A tryptophan on a helix of the target, a TetR family transcriptional regulator C-terminal domain-containing protein from Corynebacterium, meets a leucine, a phenylalanine and an arginine of the starting binder. That binder is a 73-residue miniprotein that lays two helices across a largely helical site.

Target sequence: MAEALLPLTEERVRESRVWLAFLHWSVNDPELAAIHHRSASELREGLRDAIAGAQRTGEVAEASDPEHEALALMSYIDGLTVEAVTTGEMYPPATVRTLLDVYLDRLFVTAPVGSGDPGDPDGSGDIR

Starting binder: MKEAIEILEELDELFNFIERRFFGLISLIAEYASKDDENSPSSRRIGKWYKKMMKSNEELEKELKEAFEKKEE

This is the structural model for those sequences.
């Protein structure tokens, strides 16, 4: 999954460079900026809905704001993409994978694969 | 600086990037948020987003091509 999302191969890096060139155009061209904004908004909406779903199932904390988390995840992935393409020596593929995993582990703070603390019922009668 | 004609020649690469981002991020969230059960509420929601995104990509490609073609005029 991460290999499809991040520029961890020569083909992915090439595609990411074209995207960066598109962003450069969009900064000063209102028509391209509007197209970019619409595309980014569609992604944000999809992520927000997915994160809200994970929140309802307990994989994301109830206190989290799905709108805020969607924006943050988009920003983090974009930053990893830019750094991997422009300062790739500091961001080899293994580092990029680790940074994404660390981020996702924070977003999904109640890693459901076996529960939280073993033998730590907080007095609410929670049974796991 | 990459000129508009260079972007037009590489539109497939641009759309591959955009498409991978949509499916990659949403699929990643689905893996963390739900079982691999395609009947789960999260899996159905991912399937709806996938279909919506496939339909919209053709329109996005057309808009980008037309916008960059204007830059060459």
């Amino acid at each position: 999954m991460a290999e499809a999302l991040l520029p961890l191969t020569e083909e992915r890096v090439r595609e990411s460079r074209v995207w960066l060139a598109f962003l450069h155009w969009s900064v000063n061209d209102p028509e391209l900026a509007a197209i970019h904004h619409r595309s980014a908004s569609e992604l944000r909406e999809g992520l927000r809905d997915a994160i809200a779903g994970a929140q309802r199932t307990g994989e994301v904390a109830e206190a989290s704001d799905p709108e805020h988390e969607a924006l943050a995840l988009m920003s983090y992935i974009d930053g990893l993409t830019v750094e991997a393409v422009t300062t790739g020596e500091m961001y080899p593929p293994a580092t990029v994978r680790t940074l994404l995993d660390v981020y996702l582990d924070r977003l999904f703070v109640t890693a459901p694969v076996g529960s939280g603390d073993p033998g730590d019922p907080d007095g609410s009668g929670d049974i796991r | 600086m990459k000129e508009a004609i260079e972007i037009l020649e590489e539109l497939d690469e641009l759309f591959n990037f955009i498409e991978r981002r949509f499916f990659g991020l949403i699929s990643l969230i689905a893996e963390y948020a739900s079982k691999d059960d395609e009947n789960s509420p999260s899996s159905r929601r991912i399937g709806k987003w996938y279909k919506k995104m496939m339909k919209s990509n053709e329109e996005l490609e057309k808009e980008l091509k037309e916008a960059f073609e204007k830059k060459e005029e």

Every structure and binding verdict here is predicted by computation, not measured. Each candidate is made from, and compared with, the best design so far, called the incumbent.

Q: Does R21K/L28I give this binder better predicted affinity than the starting design has?

A: No, predicted affinity is about equal. In the binder's first helix, Lys21 keeps arginine's salt bridge to target Asp78 and its contact with Leu43, but no longer reaches the tryptophan, Trp19. Binder Ile28 stays against target Leu104 while trading Met1 and Leu100 for Leu5. Both changes preserve side-chain character, which may be why they are tolerated. The starting design remains the incumbent.

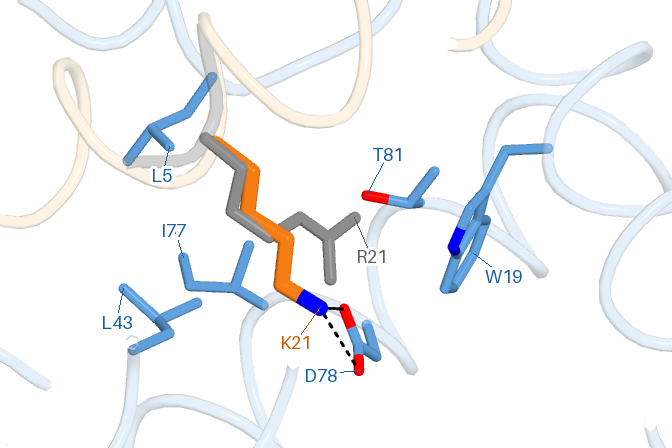
R21K is shown with the old side chain in gray, the new one in orange, and target residues including Trp19, Leu43 and Asp78 in blue. Each close-up shows one of several predicted models, with close polar atoms joined by dashes; a bond that most other predictions lack is treated as absent in the text.

Q: With R21K alone, is modelled binding tightened or loosened?

A: Seemingly neither. The binder's lysine again pairs with target Asp78 and rests on Leu43, this time gaining Leu5 as it loses Trp19. Either positive side chain appears to serve here, and the incumbent stays.

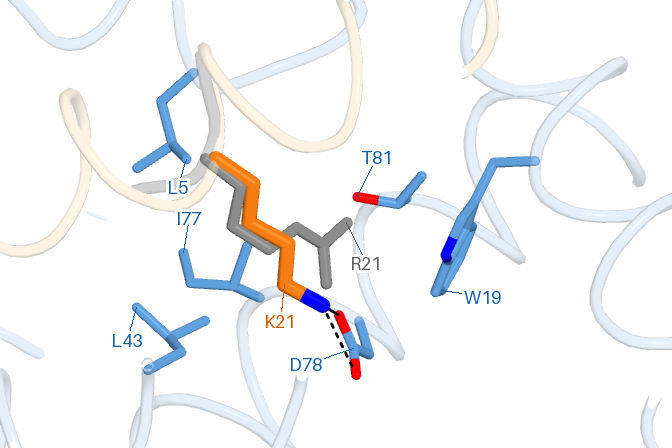
R21K appears among target Leu5, Trp19, Leu43 and Asp78.

Q: Is predicted binding diminished in the F17N/A67V variant?

A: Yes, the prediction is greatly diminished. In the incumbent, binder Phe17 lies against target Glu15, Ser16, Trp19 and Thr81, while Ala67, in the binder's second helix, touches target Glu31. The candidate cannot be placed reliably, so its contacts are unknown. A small polar asparagine probably fills the ring's space poorly, though valine may share the blame.

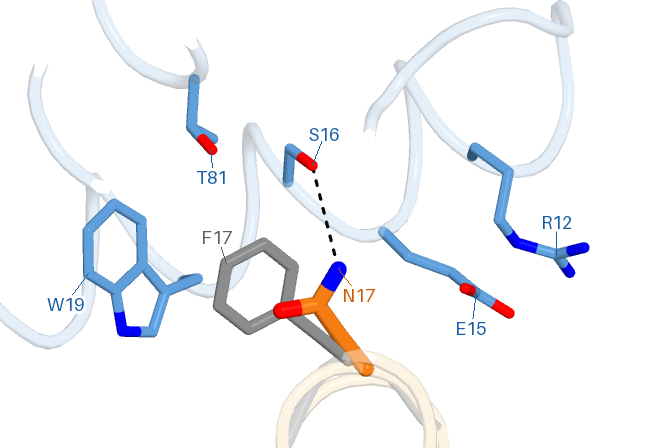
F17N is shown with target Glu15, Ser16, Trp19 and Thr81.

Q: Does R21A/Y32W/A33L bring better computed affinity than the incumbent has?

A: No, far poorer computed affinity, with no dependable bound structure. Alanine cannot make binder Arg21's salt bridge to target Asp78. Farther along the first helix, Tyr32 lies on target Leu104 and Phe108, and binder Ala33 on target Ala54, where larger side chains might crowd the fit. Lost charge and added bulk cannot be separated here.

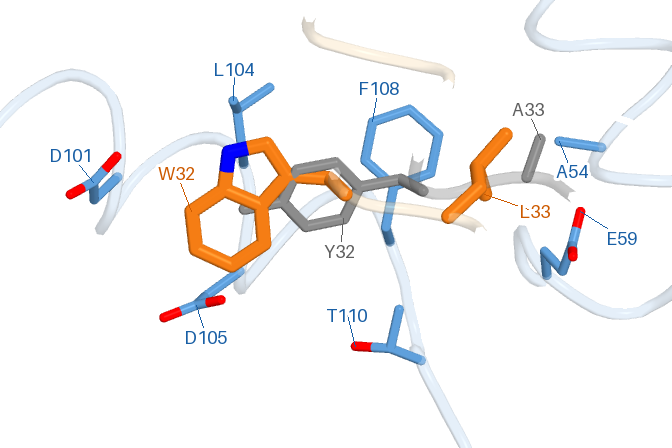
Y32W/A33L is drawn near target Ala54, Leu104 and Phe108.

Q: With A4W/F17L, is binding expected to tighten or loosen?

A: It is expected to loosen sharply. Binder Ala4 sits against target Trp25, perhaps with little room for a second tryptophan. Leucine keeps binder position 17 hydrophobic but removes the flat ring beside target Trp19. Greasiness alone may be insufficient there, but with paired changes and no trustworthy new pose, that is only an inference.

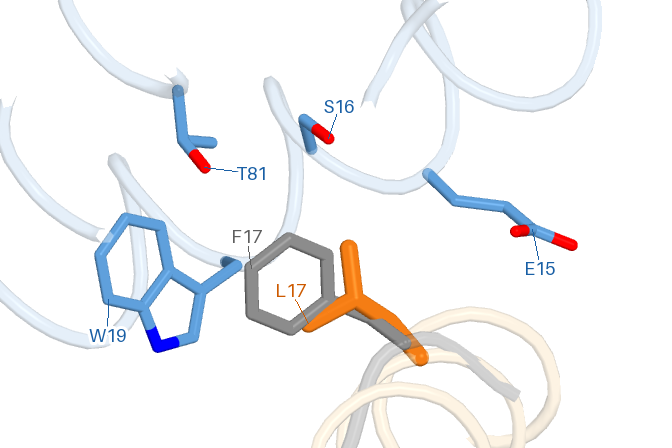
F17L appears beside target Glu15, Ser16, Trp19 and Thr81.

Q: Is modelled binding diminished in the E3Y/R21V variant?

A: Yes, modelled binding is diminished, and the binder's placement becomes uncertain. Binder Glu3, in the opening loop, only grazes target Trp25, whereas binder Arg21 pairs with target Asp78. Lysine preserves that pairing and is tolerated; alanine and valine cannot, and both occur in losing candidates. The charge probably matters, although neither loss isolates it.

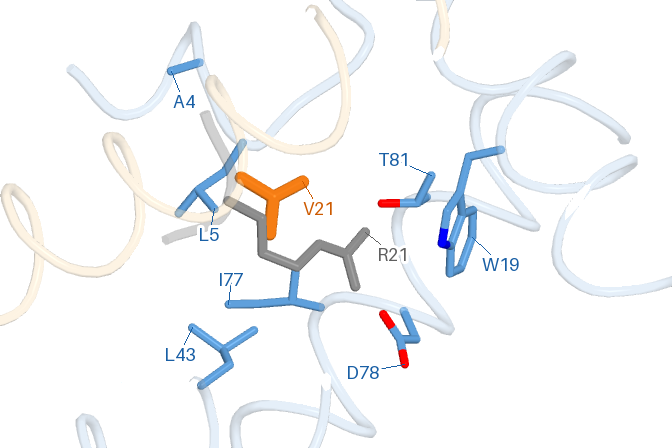
R21V is shown with target Trp19, Leu43 and Asp78.

Q: Does L25R improve on the incumbent's predicted affinity?

A: No, predicted affinity is poorer. Binder Leu25, in the first helix, nestles among target Leu5, Leu43, Leu47, Leu73 and Ile77. No reliable pose shows where the arginine goes, but stripping water from a charge to bury it among such oily side chains is a likely cost.

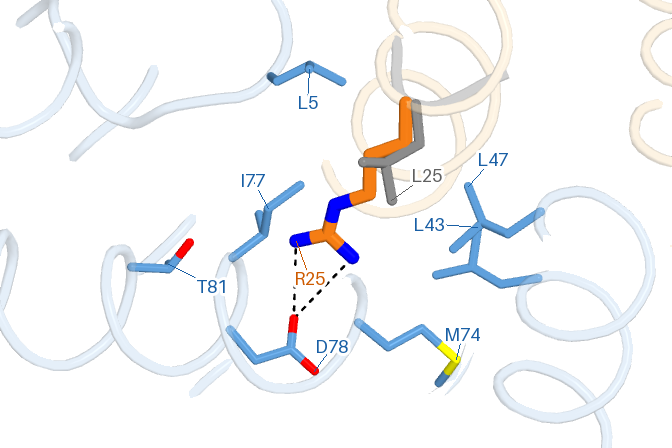
L25R is drawn among target Leu5, Leu43, Leu47 and Ile77.

Q: With R20D/G24P, is computed binding tightened or loosened?

A: Loosened, by the look of the prediction, which settles on no firm pose. Binder Arg20 forms a salt bridge with target Glu15 and hydrogen-bonds to the backbone of Ala4, despite the like charge of target Arg12 nearby. Aspartate is shorter and could repel Glu15. Binder Gly24 hardly meets the target, but proline there may distort the first helix.

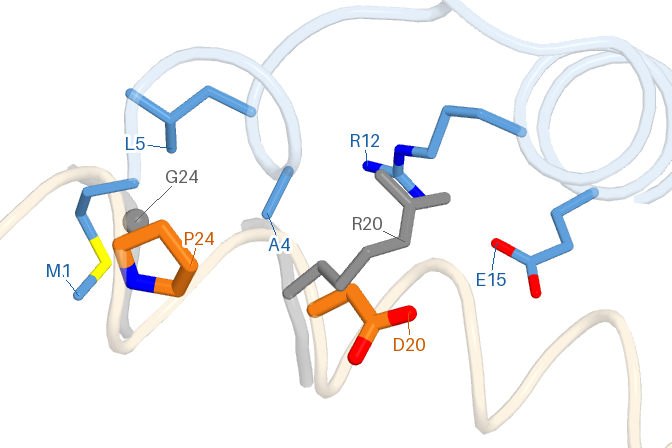
R20D/G24P appears with target Met1, Ala4, Leu5, Arg12 and Glu15.

Q: Is binding predicted to diminish in the L64G variant?

A: Yes, the predicted drop is large. Binder Leu64 reaches from the second helix to target Phe22 and Ile35. Glycine has no side chain to offer them and also tends to weaken helices. Either effect could explain why the candidate finds no convincing position on the target.

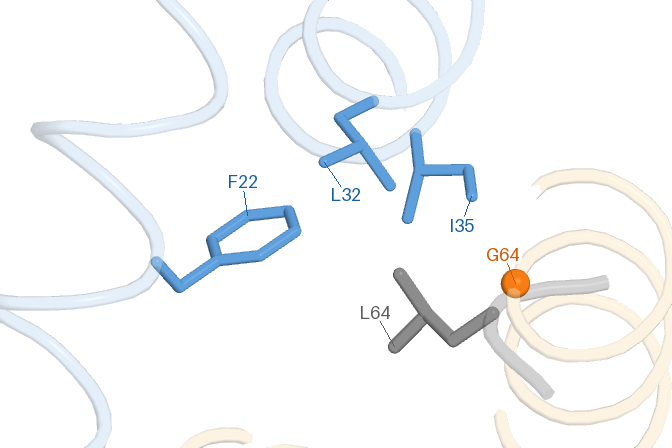
L64G is shown beside target Phe22, Leu32 and Ile35.

Q: Does L14W give the binder better modelled affinity than the incumbent has?

A: No, poorer modelled affinity. Binder Leu14, in the first helix, fits against the rings of target Trp19 and Phe22. Tryptophan is also hydrophobic but may be too large for that space; the new complex is too uncertain to confirm it.

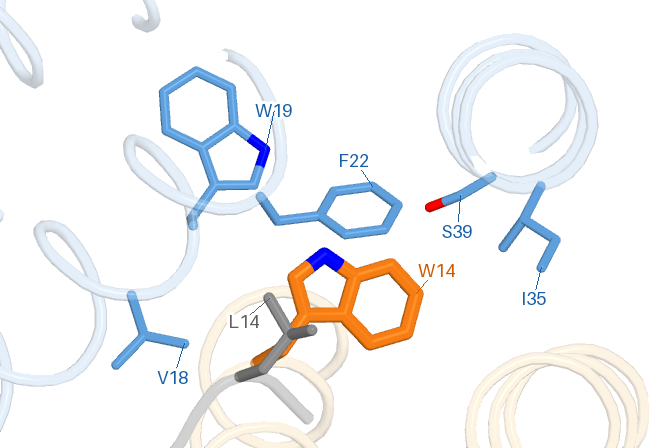
L14W is drawn with target Val18, Trp19 and Phe22.

Q: With I26M/A33S, is predicted binding tightened or loosened?

A: Tightened, going by the prediction. In the first helix, binder Ile26 only brushes target Gly46 and Leu47, whereas the longer, flexible methionine settles on both and on Ala50. Binder Ser33 has a lighter touch on target Ala54 than alanine does. Methionine's reach is a plausible source of the gain, though neither change is tested alone. Both carry forward in the new incumbent.

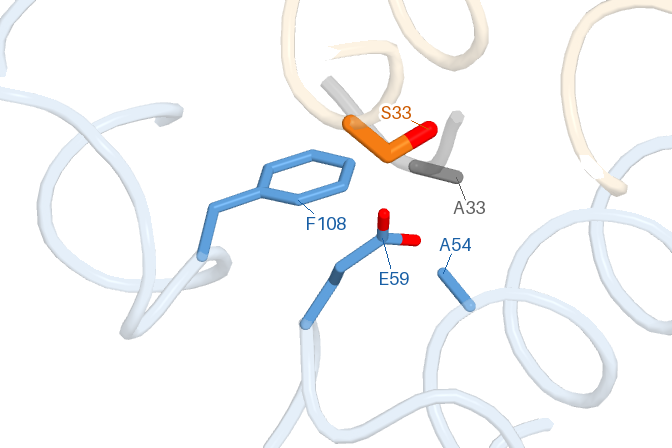
A33S appears near target Ala54, Glu59 and Phe108.

Q: Is computed binding diminished in the R21K/R44I/K70R variant?

A: No; computed binding is enhanced. Binder Lys21 keeps the bridge to target Asp78 while letting go of Trp19. In the binder's second helix, Arg70 retains lysine's bridge to target Glu31, and neighbouring binder Lys71 gains packing against target Asp29. Binder position 44 has no lasting target contact before or after. R21K alone makes little difference in the starting design, and these contacts do not clearly explain the gain. All three changes join the incumbent.

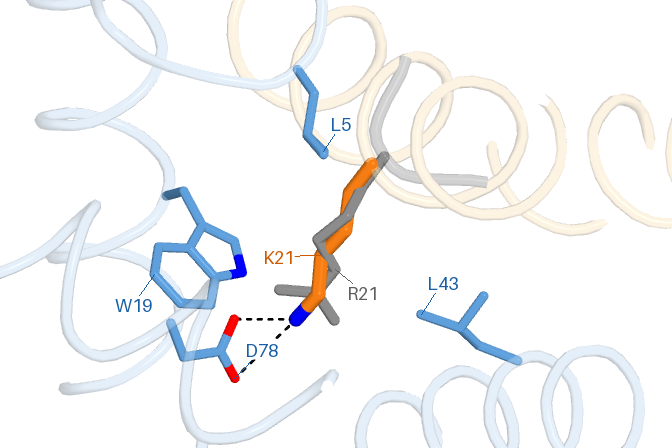
R21K is shown with target Leu5, Trp19, Leu43 and Asp78.

Q: Does E10W/A67K give better expected affinity than the incumbent has?

A: No, expected affinity is much poorer. Binder Trp10 touches target Val18 as glutamate does, and binder Lys67 even adds a salt bridge to target Glu31. At the binder's tip, however, Met1 leaves target His24, and binder Lys2 loses both its contact with target Ala21 and a backbone hydrogen bond to Trp25. The larger side chains may shift how the binder sits, outweighing the local gain.

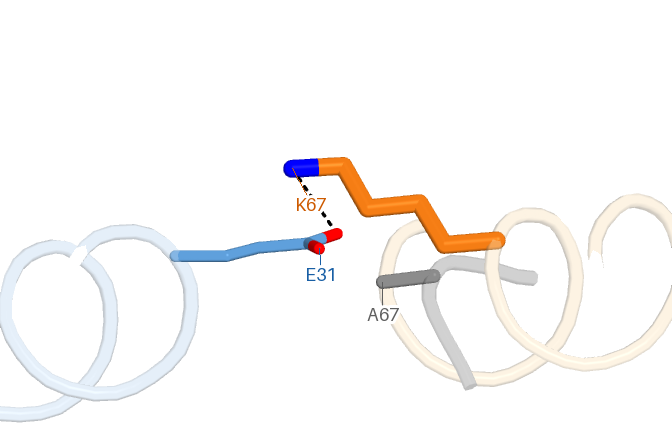
A67K appears beside target Glu31, with the old binder laid onto the new pose.

Q: With F17M/L25F/E63W, is modelled binding tightened or loosened?

A: Greatly loosened in the model, with no credible bound arrangement. Binder position 17 loses its ring beside target Trp19, while binder position 25 gains one that may overfill the patch around target Leu47 and Ile77. Tryptophan also cannot replace binder Glu63's salt bridge to target Arg38. Any of these could contribute.

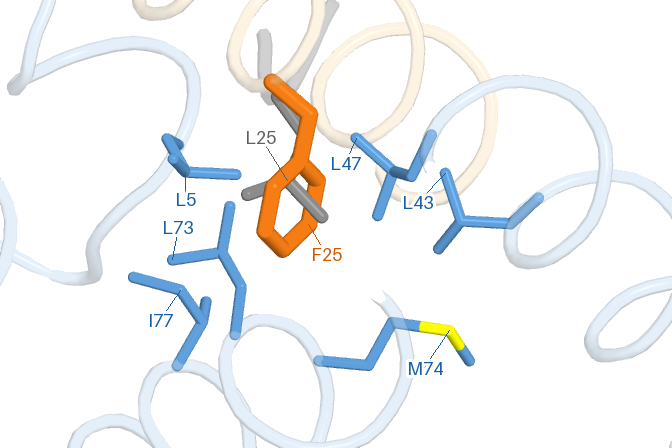
L25F is drawn among target Leu5, Leu43, Leu47, Leu73 and Ile77.

Q: Is predicted binding diminished in the L60K variant?

A: Yes, it is predicted to diminish. Binder Leu60, in the second helix, merely skims target Ile35, Arg38 and Ser39. Lysine lies against Ile35, hydrogen-bonds to Ser39 and forms a salt bridge with target Glu42. Meanwhile binder Leu14, Phe22 and Ile46 lose contact with target Val18, Ser39 and Ala50, respectively. The new polar bonds may not repay that lost packing and the cost of shielding a charge from water.

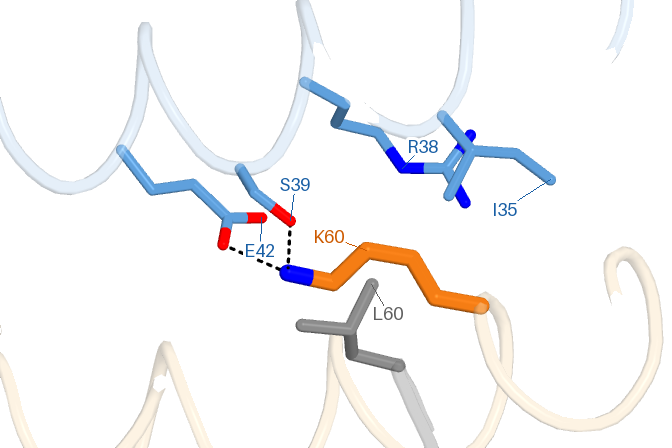
L60K is shown with target Ile35, Arg38, Ser39 and Glu42.

Q: Does F22M give this binder better computed affinity than the incumbent has?

A: Yes, better computed affinity. Binder Phe22, in the first helix, presses on target Ser39 and Leu43, which methionine only grazes. Elsewhere, binder Lys35 gains contact with target Glu59 and binder Ser42 hydrogen-bonds to target Arg56, while binder Ser56 loses its hydrogen bond to target Glu42. Perhaps the slimmer side chain lets the helices settle more favorably. This candidate becomes the incumbent.

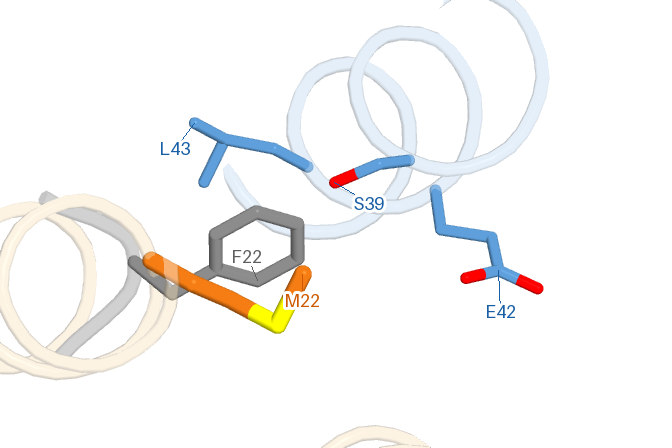
F22M appears next to target Ser39, Glu42 and Leu43.

Q: With E13Q/L64S/R70K, is binding predicted to tighten or loosen?

A: It is predicted to loosen greatly, and the pose is unresolved. Binder Glu13 rests on target Glu15 and Val18, and glutamine is similar in size. At binder position 70, lysine pairs with target Glu31 in earlier designs, though restoring it might undo a gain. Serine removes binder Leu64's hydrophobic bulk from target Phe22 and Ile35, making it the likeliest cause given the result for L64G. The incumbent stands.

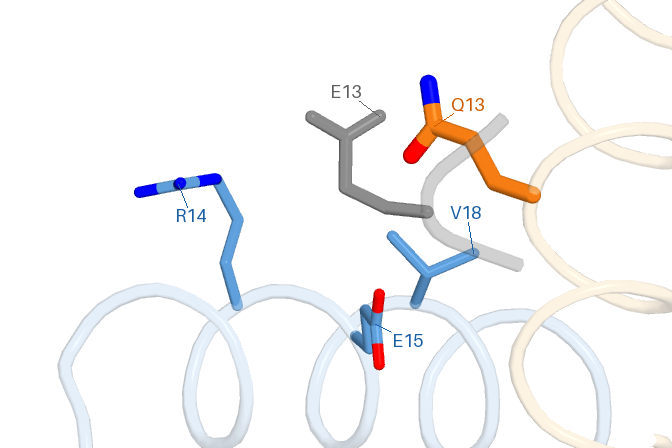
E13Q is drawn with target Arg14, Glu15 and Val18.

The best design overall carries R21K/F22M/I26M/A33S/R44I/K70R. It is predicted to bind far better than the starting design, with a confidently modelled interface.

Final binder: MKEAIEILEELDELFNFIERKMFGLMSLIAEYSSKDDENSPSSIRIGKWYKKMMKSNEELEKELKEAFERKEE

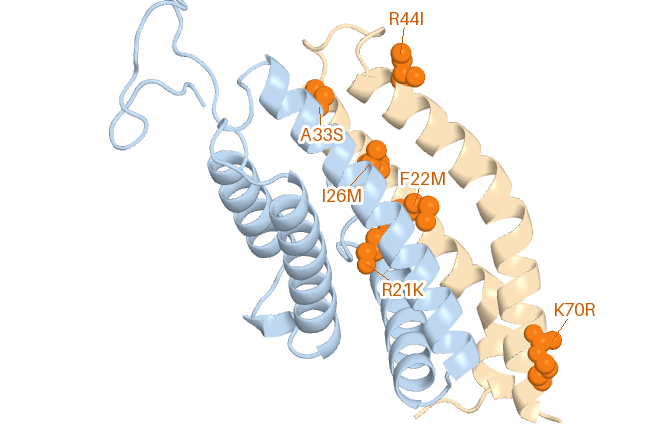
The whole final complex shows the target in pale blue and the binder in pale orange, with side chains that differ from the start as orange spheres.

For this target, the predictions favor a hydrophobic binder face with carefully sized side chains. On the first helix, that means Leu14 and aromatic Phe17 beside target Trp19, and binder Leu25 in the patch formed by target Leu5, Leu47, Leu73 and Ile77. On the second, it means Leu64 against target Phe22 and Ile35. Flexible methionine is favored over phenylalanine at binder position 22, and possibly over isoleucine at 26.

The favored designs also answer the target's charges, with lysine or arginine at binder position 21 for target Asp78, binder Arg20 for target Glu15, binder Glu63 for target Arg38, and basic residues at binder positions 70 and 71 for target Glu31 and Asp29.

The predictions argue against a positive charge at binder position 25 or 60, tryptophan at 14, and stripping the side chain from 64. Less certainly, because those changes come in combinations, they also disfavor losing the ring at 17 or the positive charge at 20 or 21, and putting proline inside the first helix.